# A nanobody interface on a FeoA family protein

The target is a FeoA family protein from Halanaerobium, or possibly one domain of it. FeoA proteins are associated with bacterial ferrous iron uptake.

Target sequence: MRENIIPLGLLPSGQKAKIVDNQSYGRGLLRRLEDLGLNIGTEIEVIAAGNPGPFLLAIQNQQVALGQNLAAKIMVKNKIY

Starting nanobody (VHH) sequence: QVQLVETGGGLVQAGGSLRLSCAASGSTSSIGLYGWFRQAPGKEREFVATITWGSGSTYYADSVKGRFTISRDNGKNMVYLQMHSLKPEDTAIYYCAAWRYIPRLEAYVLSYWGQGTQVTVSS

The site spans a helical face bearing Arg32, Asp35 and Leu36, a strand and loop running from Ile47 to Pro54, and further strands carrying Leu56 and Gln62 to Leu66. Numbering is sequential along each chain and follows no antibody scheme. All structures and effects on binding described here are computed, not measured. Each step mutates the running best, initially the starting nanobody, and is compared with it.

## CDR3 and the CDR2 edge

The first step combines Trp99Leu, Ala107Val and Tyr108Leu in CDR3. Trp99 touches the target's Leu56 and Ala107 its Leu36, while Tyr108 lies against Pro54 and pairs backbones with Ala65. The variant is predicted to bind much more weakly and is set aside. It has no reliable modelled placement, so no one mutation can be blamed.

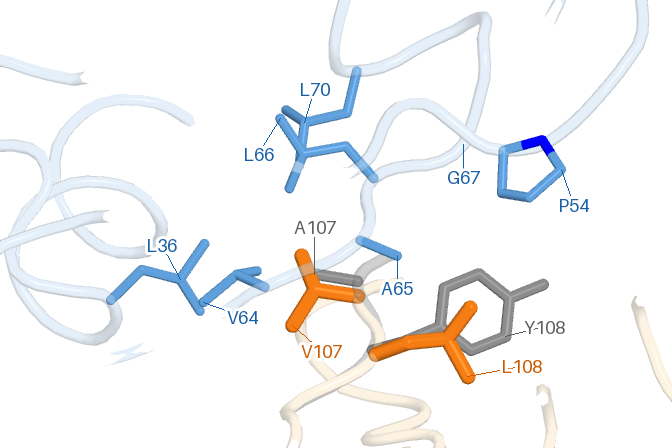
Tyr108Leu and Ala107Val near the target's Leu36, Pro54 and Ala65, with old side chains gray, new ones orange and target residues blue. Only one of the repeated predictions is pictured each time, with dashes for its possible hydrogen bonds; the text goes by what most predictions agree on, which may be fewer bonds.

Tyr59Leu replaces a CDR2 ring that hydrogen-bonds to the target's Ser13 and covers Ala48, Ala49 and Gly50. Tighter binding is predicted, and Leu59 is carried forward. The leucine keeps only the Ala48 contact, while the binder's Thr52 takes over from Leu33 against Pro54. The Ser13 bond appears dispensable, and a smaller side chain may let CDR2 settle better on this shallow surface.

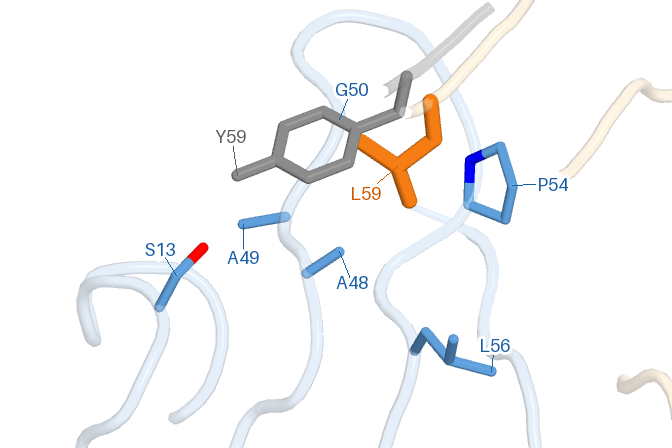
Tyr59Leu beside the target's Ser13, Ala48, Ala49 and Gly50.

## The helical face

Arg104Thr removes the CDR3 arginine that forms a salt bridge with the target's Asp35. This design is predicted to bind more weakly and is dropped. Thr104 makes a backbone hydrogen bond to Arg32, but being short and neutral it probably cannot make up for the lost charge pair.

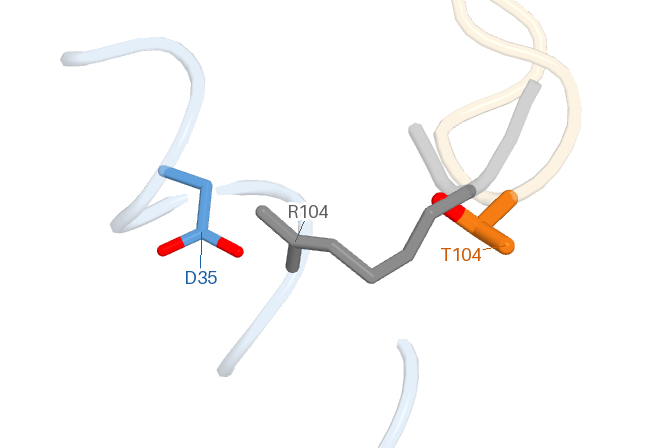
Arg104Thr opposite the target's Asp35.

Next door, Leu105Tyr alters a residue nestled against the target's Arg32, Asp35 and Leu36. Predicted binding weakens, so leucine stays. Tyrosine retains these neighbors and adds a hydrogen bond to Asp35, so the contacts do not explain the loss; its rigid ring may simply fit less well.

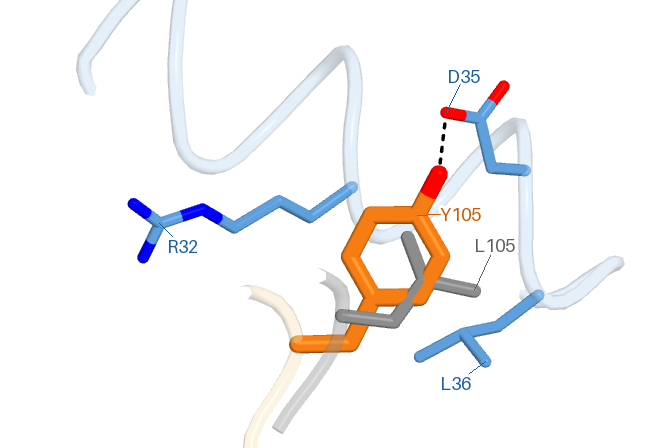
Leu105Tyr against the target's Arg32, Asp35 and Leu36.

## Around Pro54 and the Gln63 strand

Thr52Leu, Tyr108Glu and Val109His come together. Thr52 touches the target's Pro54, Tyr108 rests on Ala65 and pairs with its backbone, and Val109 grazes Leu36 and Gln63. The prediction is for far weaker binding, and the variant, which cannot be docked with confidence, is discarded. Polar groups entering a largely nonpolar patch are one possible cause, though bulk at 52 could also matter.

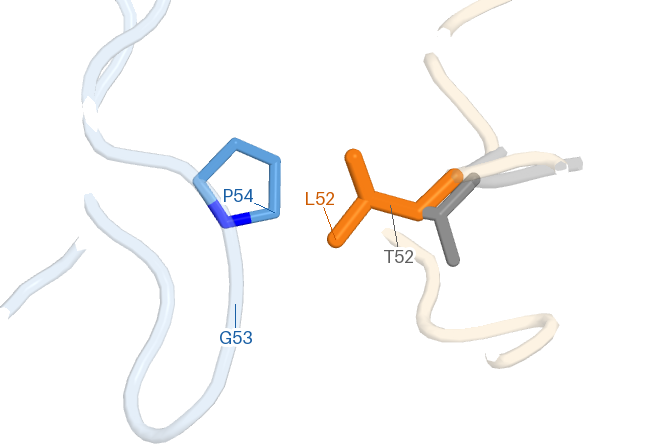
Thr52Leu near the target's Gly53 and Pro54, with the variant laid onto the earlier design's pose.

Leu59Phe and Trp99Phe change the residues touching the target's Ala48 and Leu56, respectively. The pair is predicted to bind more weakly and is not kept. Yet Phe59 extends over Ala49 and Gly50, Phe99 adds Ala65, and the binder's Leu33 regains Pro54. More contact need not mean a better fit.

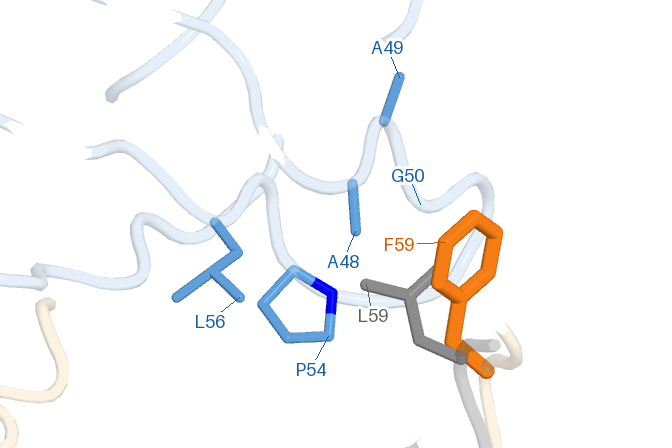
Leu59Phe beside the target's Ala48, Ala49 and Gly50.

Val109Ile and Leu110Tyr follow. Val109 only brushes the target's Leu36 and Gln63, whereas Leu110 lies against Gln63 and pairs with its backbone. The result is predicted to bind more tightly and becomes the running best. Ile109 reaches Val64, but Tyr110 makes no lasting contact. Elsewhere, Trp99 trades Leu56 for a hydrogen bond to the Gln63 backbone, and Ala107 meets Leu66. Better nonpolar packing along the strand may explain the gain, although neither mutation is tested alone.

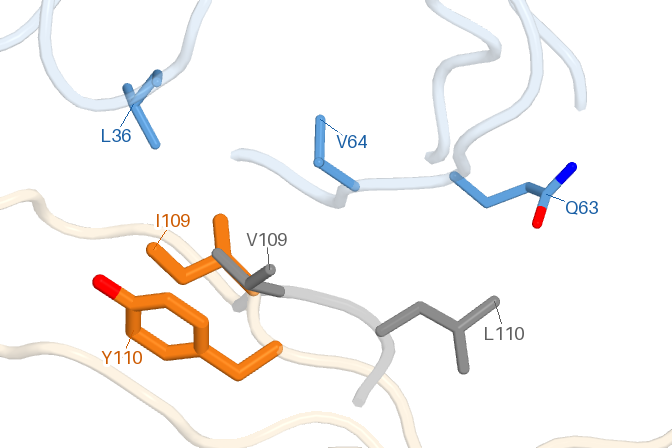
Val109Ile and Leu110Tyr near the target's Leu36, Gln63 and Val64.

## The Ala48 patch and the helix

The next step introduces Leu59Tyr, Trp99Tyr and Leu105Tyr. Leu59 now covers the target's Ala48 to Gly50, Trp99 engages Gln63, and Leu105 sits on the helix. Predicted binding falls sharply, and all are set aside. No credible complex emerges, but tyrosine has already fared worse than leucine at both 59 and 105, so Tyr99 need not be responsible.

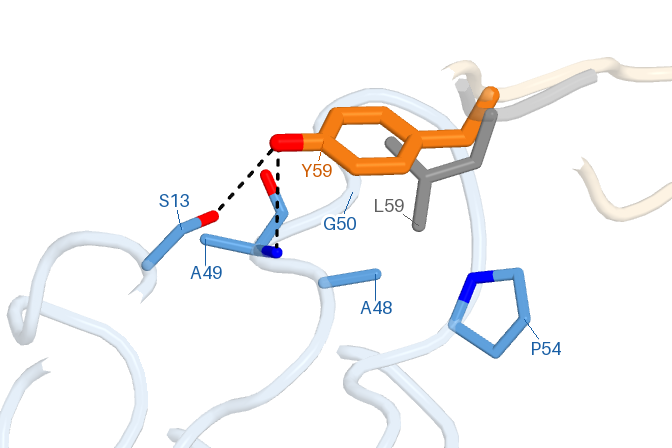
Leu59Tyr near the target's Ser13 and Ala48 to Gly50.

Leu105Arg and Glu106Gly alter the helix-facing leucine and a glutamate that forms a salt bridge with the target's Arg32 and pairs backbones with Gly67. Much weaker binding is expected, and the running best stands. The placement is uncertain; a charge beside Arg32 and Leu36, or a loop loosened by glycine, could be the cause.

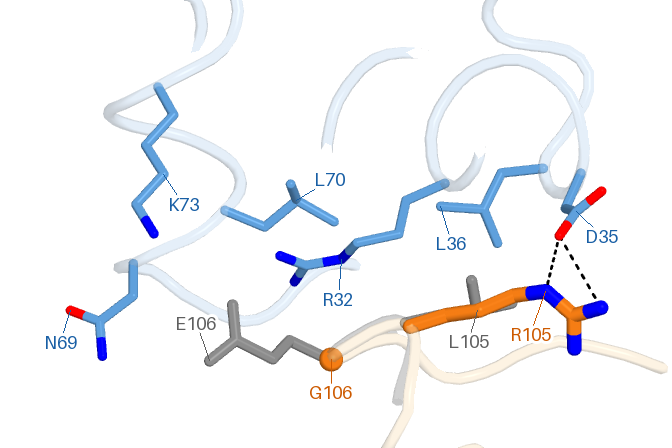
Leu105Arg and Glu106Gly by the target's Arg32, Asp35 and Leu36.

Leu59Tyr and Leu105Arg are then joined by Tyr110Leu, changing the leucines on the Ala48 patch and the helix along with a tyrosine that has no stable partner. This variant is predicted to bind far more weakly and is dropped. Without a dependable structure, the contributions cannot be separated.

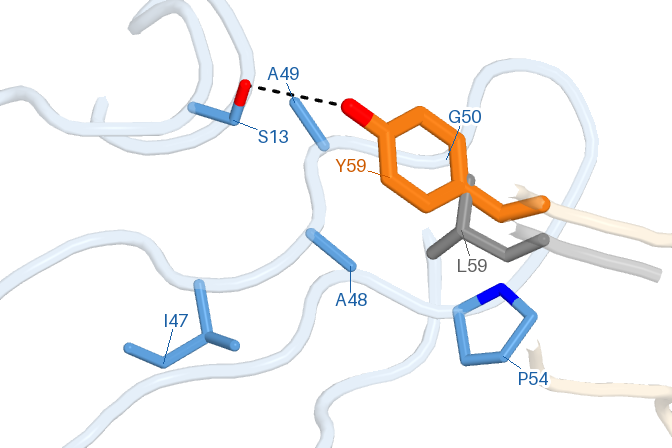
Leu59Tyr alongside the target's Ile47 to Gly50.

Leu59Trp with Glu106Val replaces the residue over the target's Ala48 to Gly50 and the partner of Arg32. The model predicts a large loss of binding, and neither is retained. No trustworthy pose is found, though the result fits the poorer showing of rings at 59.

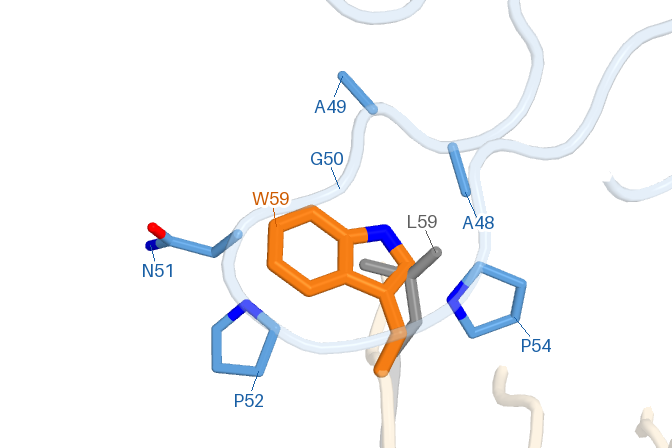
Leu59Trp near the target's Ala48 to Pro52 and Pro54.

Leu59Tyr and Leu105Arg next appear on their own, again displacing the leucines on the Ala48 patch and the helix. The design is predicted to bind much more weakly and is discarded, its position on the target unresolved. The earlier loss therefore did not require Tyr110Leu. Since the starting nanobody docks with Tyr59, Arg105 is the stronger suspect.

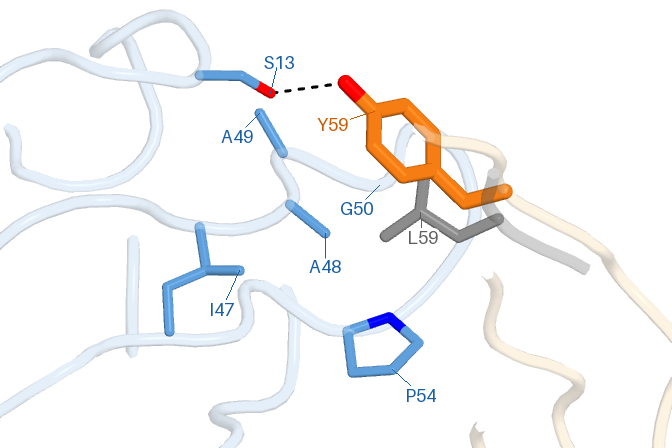
Leu59Tyr beside the target's Ser13, Ala48 and Pro54.

Leu33Gly and Arg104Val affect a CDR1 residue that skims the target's Pro54 and Ala65, and the arginine that bonds to Asp35 and, through a backbone hydrogen bond, to Arg32. Predicted binding is far weaker, so both are left behind. The complex is poorly defined, but losing the salt bridge plausibly contributes, as with Thr104.

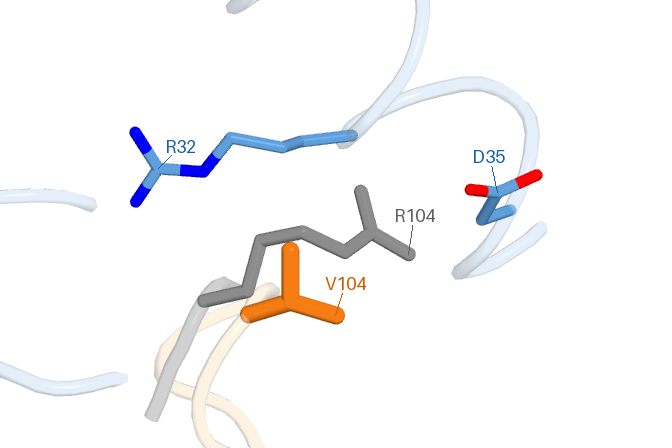
Arg104Val facing the target's Arg32 and Asp35.

Leu33Ile, Leu59Tyr and Glu106Phe change the light contact with the target's Pro54 and Ala65, the cover over Ala48 to Gly50, and the Arg32 salt bridge. This combination is predicted to bind much more weakly and is not adopted. No convincing pose is available, and only Tyr59 has separate evidence against it.

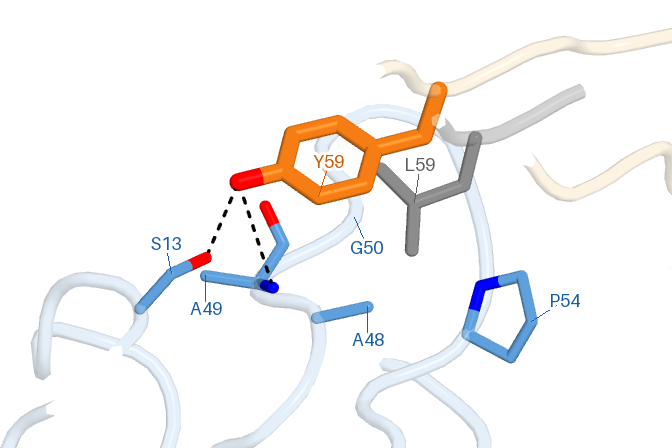
Leu59Tyr over the target's Ala48, Ala49 and Gly50.

## The Ala65 strand and its flanks

Trp99Tyr, Tyr108Ser and Tyr110Leu are made together. Trp99 bonds to the target's Gln63 backbone, Tyr108 touches Pro54 and pairs with Ala65, and Tyr110 has no steady partner. The model predicts tighter binding, and all three mutations are carried forward. Tyr99 lies on Ala65, Ser108 keeps the backbone pairing, and Leu110 restores the pairing with Gln63. Leu33 also meets Ala65, Leu59 reaches Leu56, and Leu105 gains a backbone hydrogen bond to Arg32, while the Thr52–Pro54, Glu106–Gly67 and Ala107–Leu66 contacts lapse. Smaller side chains may let CDR3 align better with the strand, but the credit belongs to the set.

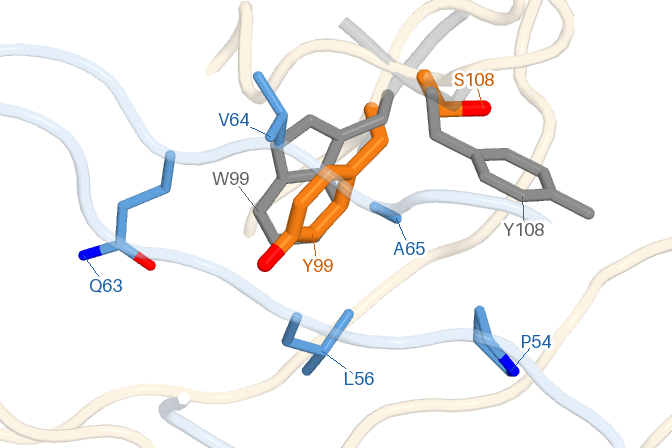
Trp99Tyr and Tyr108Ser near the target's Pro54, Gln63 and Ala65.

Thr52Pro and Glu106Arg replace a slight contact with the target's Pro54 and the salt bridge to Arg32. The variant is predicted to bind more tightly and becomes the running best. Pro52 has no persistent contact, Arg106 sits near the like-charged Arg32, and Leu59 loses Gly50. These contacts do not explain the gain, though proline might stiffen CDR2.

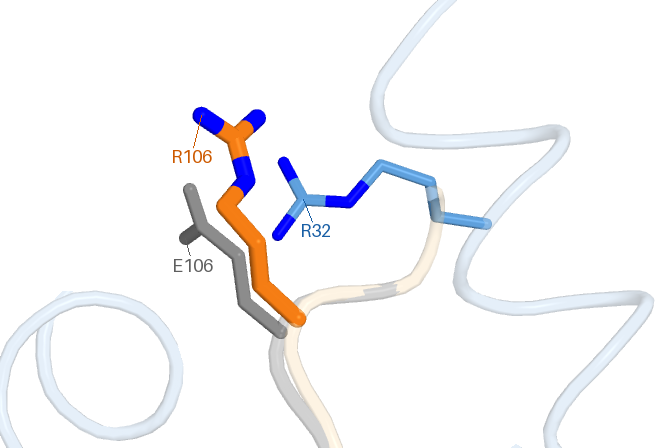
Glu106Arg next to the target's Arg32.

Ser108Thr and Ile109Met modify the residue paired with the target's Ala65 and the isoleucine now touching Leu36 and Gln62. Binding is predicted to be far weaker, and both are dropped. Thr108 keeps the backbone bond, while Met109 shifts to Val64. Tyr99 leaves Val64 and bonds to Gln63, Leu33 loses Ala65, and Arg106 leans on Arg32. The rearrangement suggests a tightly fitted segment that accommodates even modest changes of shape poorly.

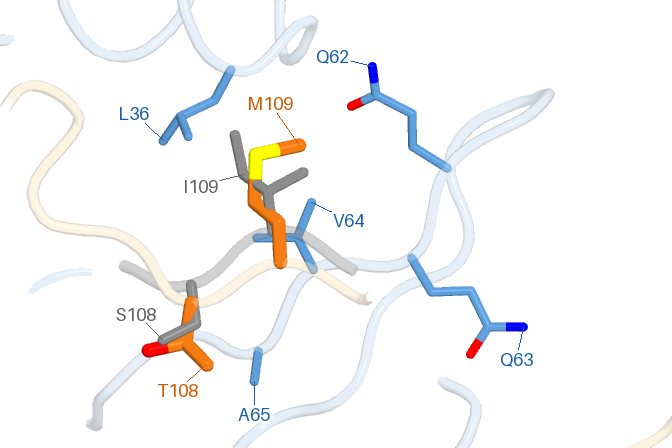
Ile109Met and Ser108Thr by the target's Leu36 and Gln62 to Ala65.

## What the target wants

The best design overall carries Thr52Pro, Tyr59Leu, Trp99Tyr, Glu106Arg, Tyr108Ser and Val109Ile. It has a confidently modelled interface and is predicted to bind much more tightly than the starting nanobody.

Final sequence: QVQLVETGGGLVQAGGSLRLSCAASGSTSSIGLYGWFRQAPGKEREFVATIPWGSGSTLYADSVKGRFTISRDNGKNMVYLQMHSLKPEDTAIYYCAAYRYIPRLRASILSYWGQGTQVTVSS

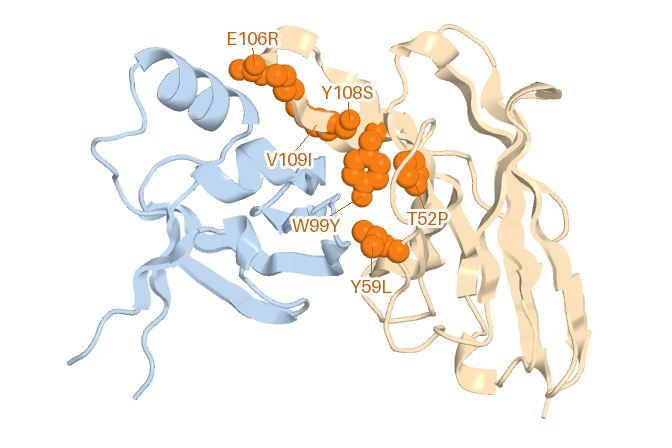
The final complex, with the target pale blue, the binder pale orange and side chains that differ from the start as orange spheres.

The predictions favor a CDR3 that spans helix and strand. On the helix, they favor Arg104 opposite the target's Asp35 and Leu105 against Arg32, Asp35 and Leu36, with Ala107 and Ile109 adding nonpolar contact to Leu36. On the strand, Ser108 and Leu110 pair backbones with Ala65 and Gln63, and Tyr99 covers Val64 and Ala65. Leucine is preferred at 59, over Ala48 and Leu56. The framework's Phe47 lies on the same patch and Phe37 on Gln63, though neither is varied.

The predictions argue against aromatic rings at 59, tyrosine or arginine at 105, loss of the charge at 104, and Thr108 with Met109. The salt bridge from 106 to Arg32 appears dispensable, at least alongside Pro52. Apart from those at 59, 104 and 105, these preferences rest on combined mutations and are best applied in the combinations modelled.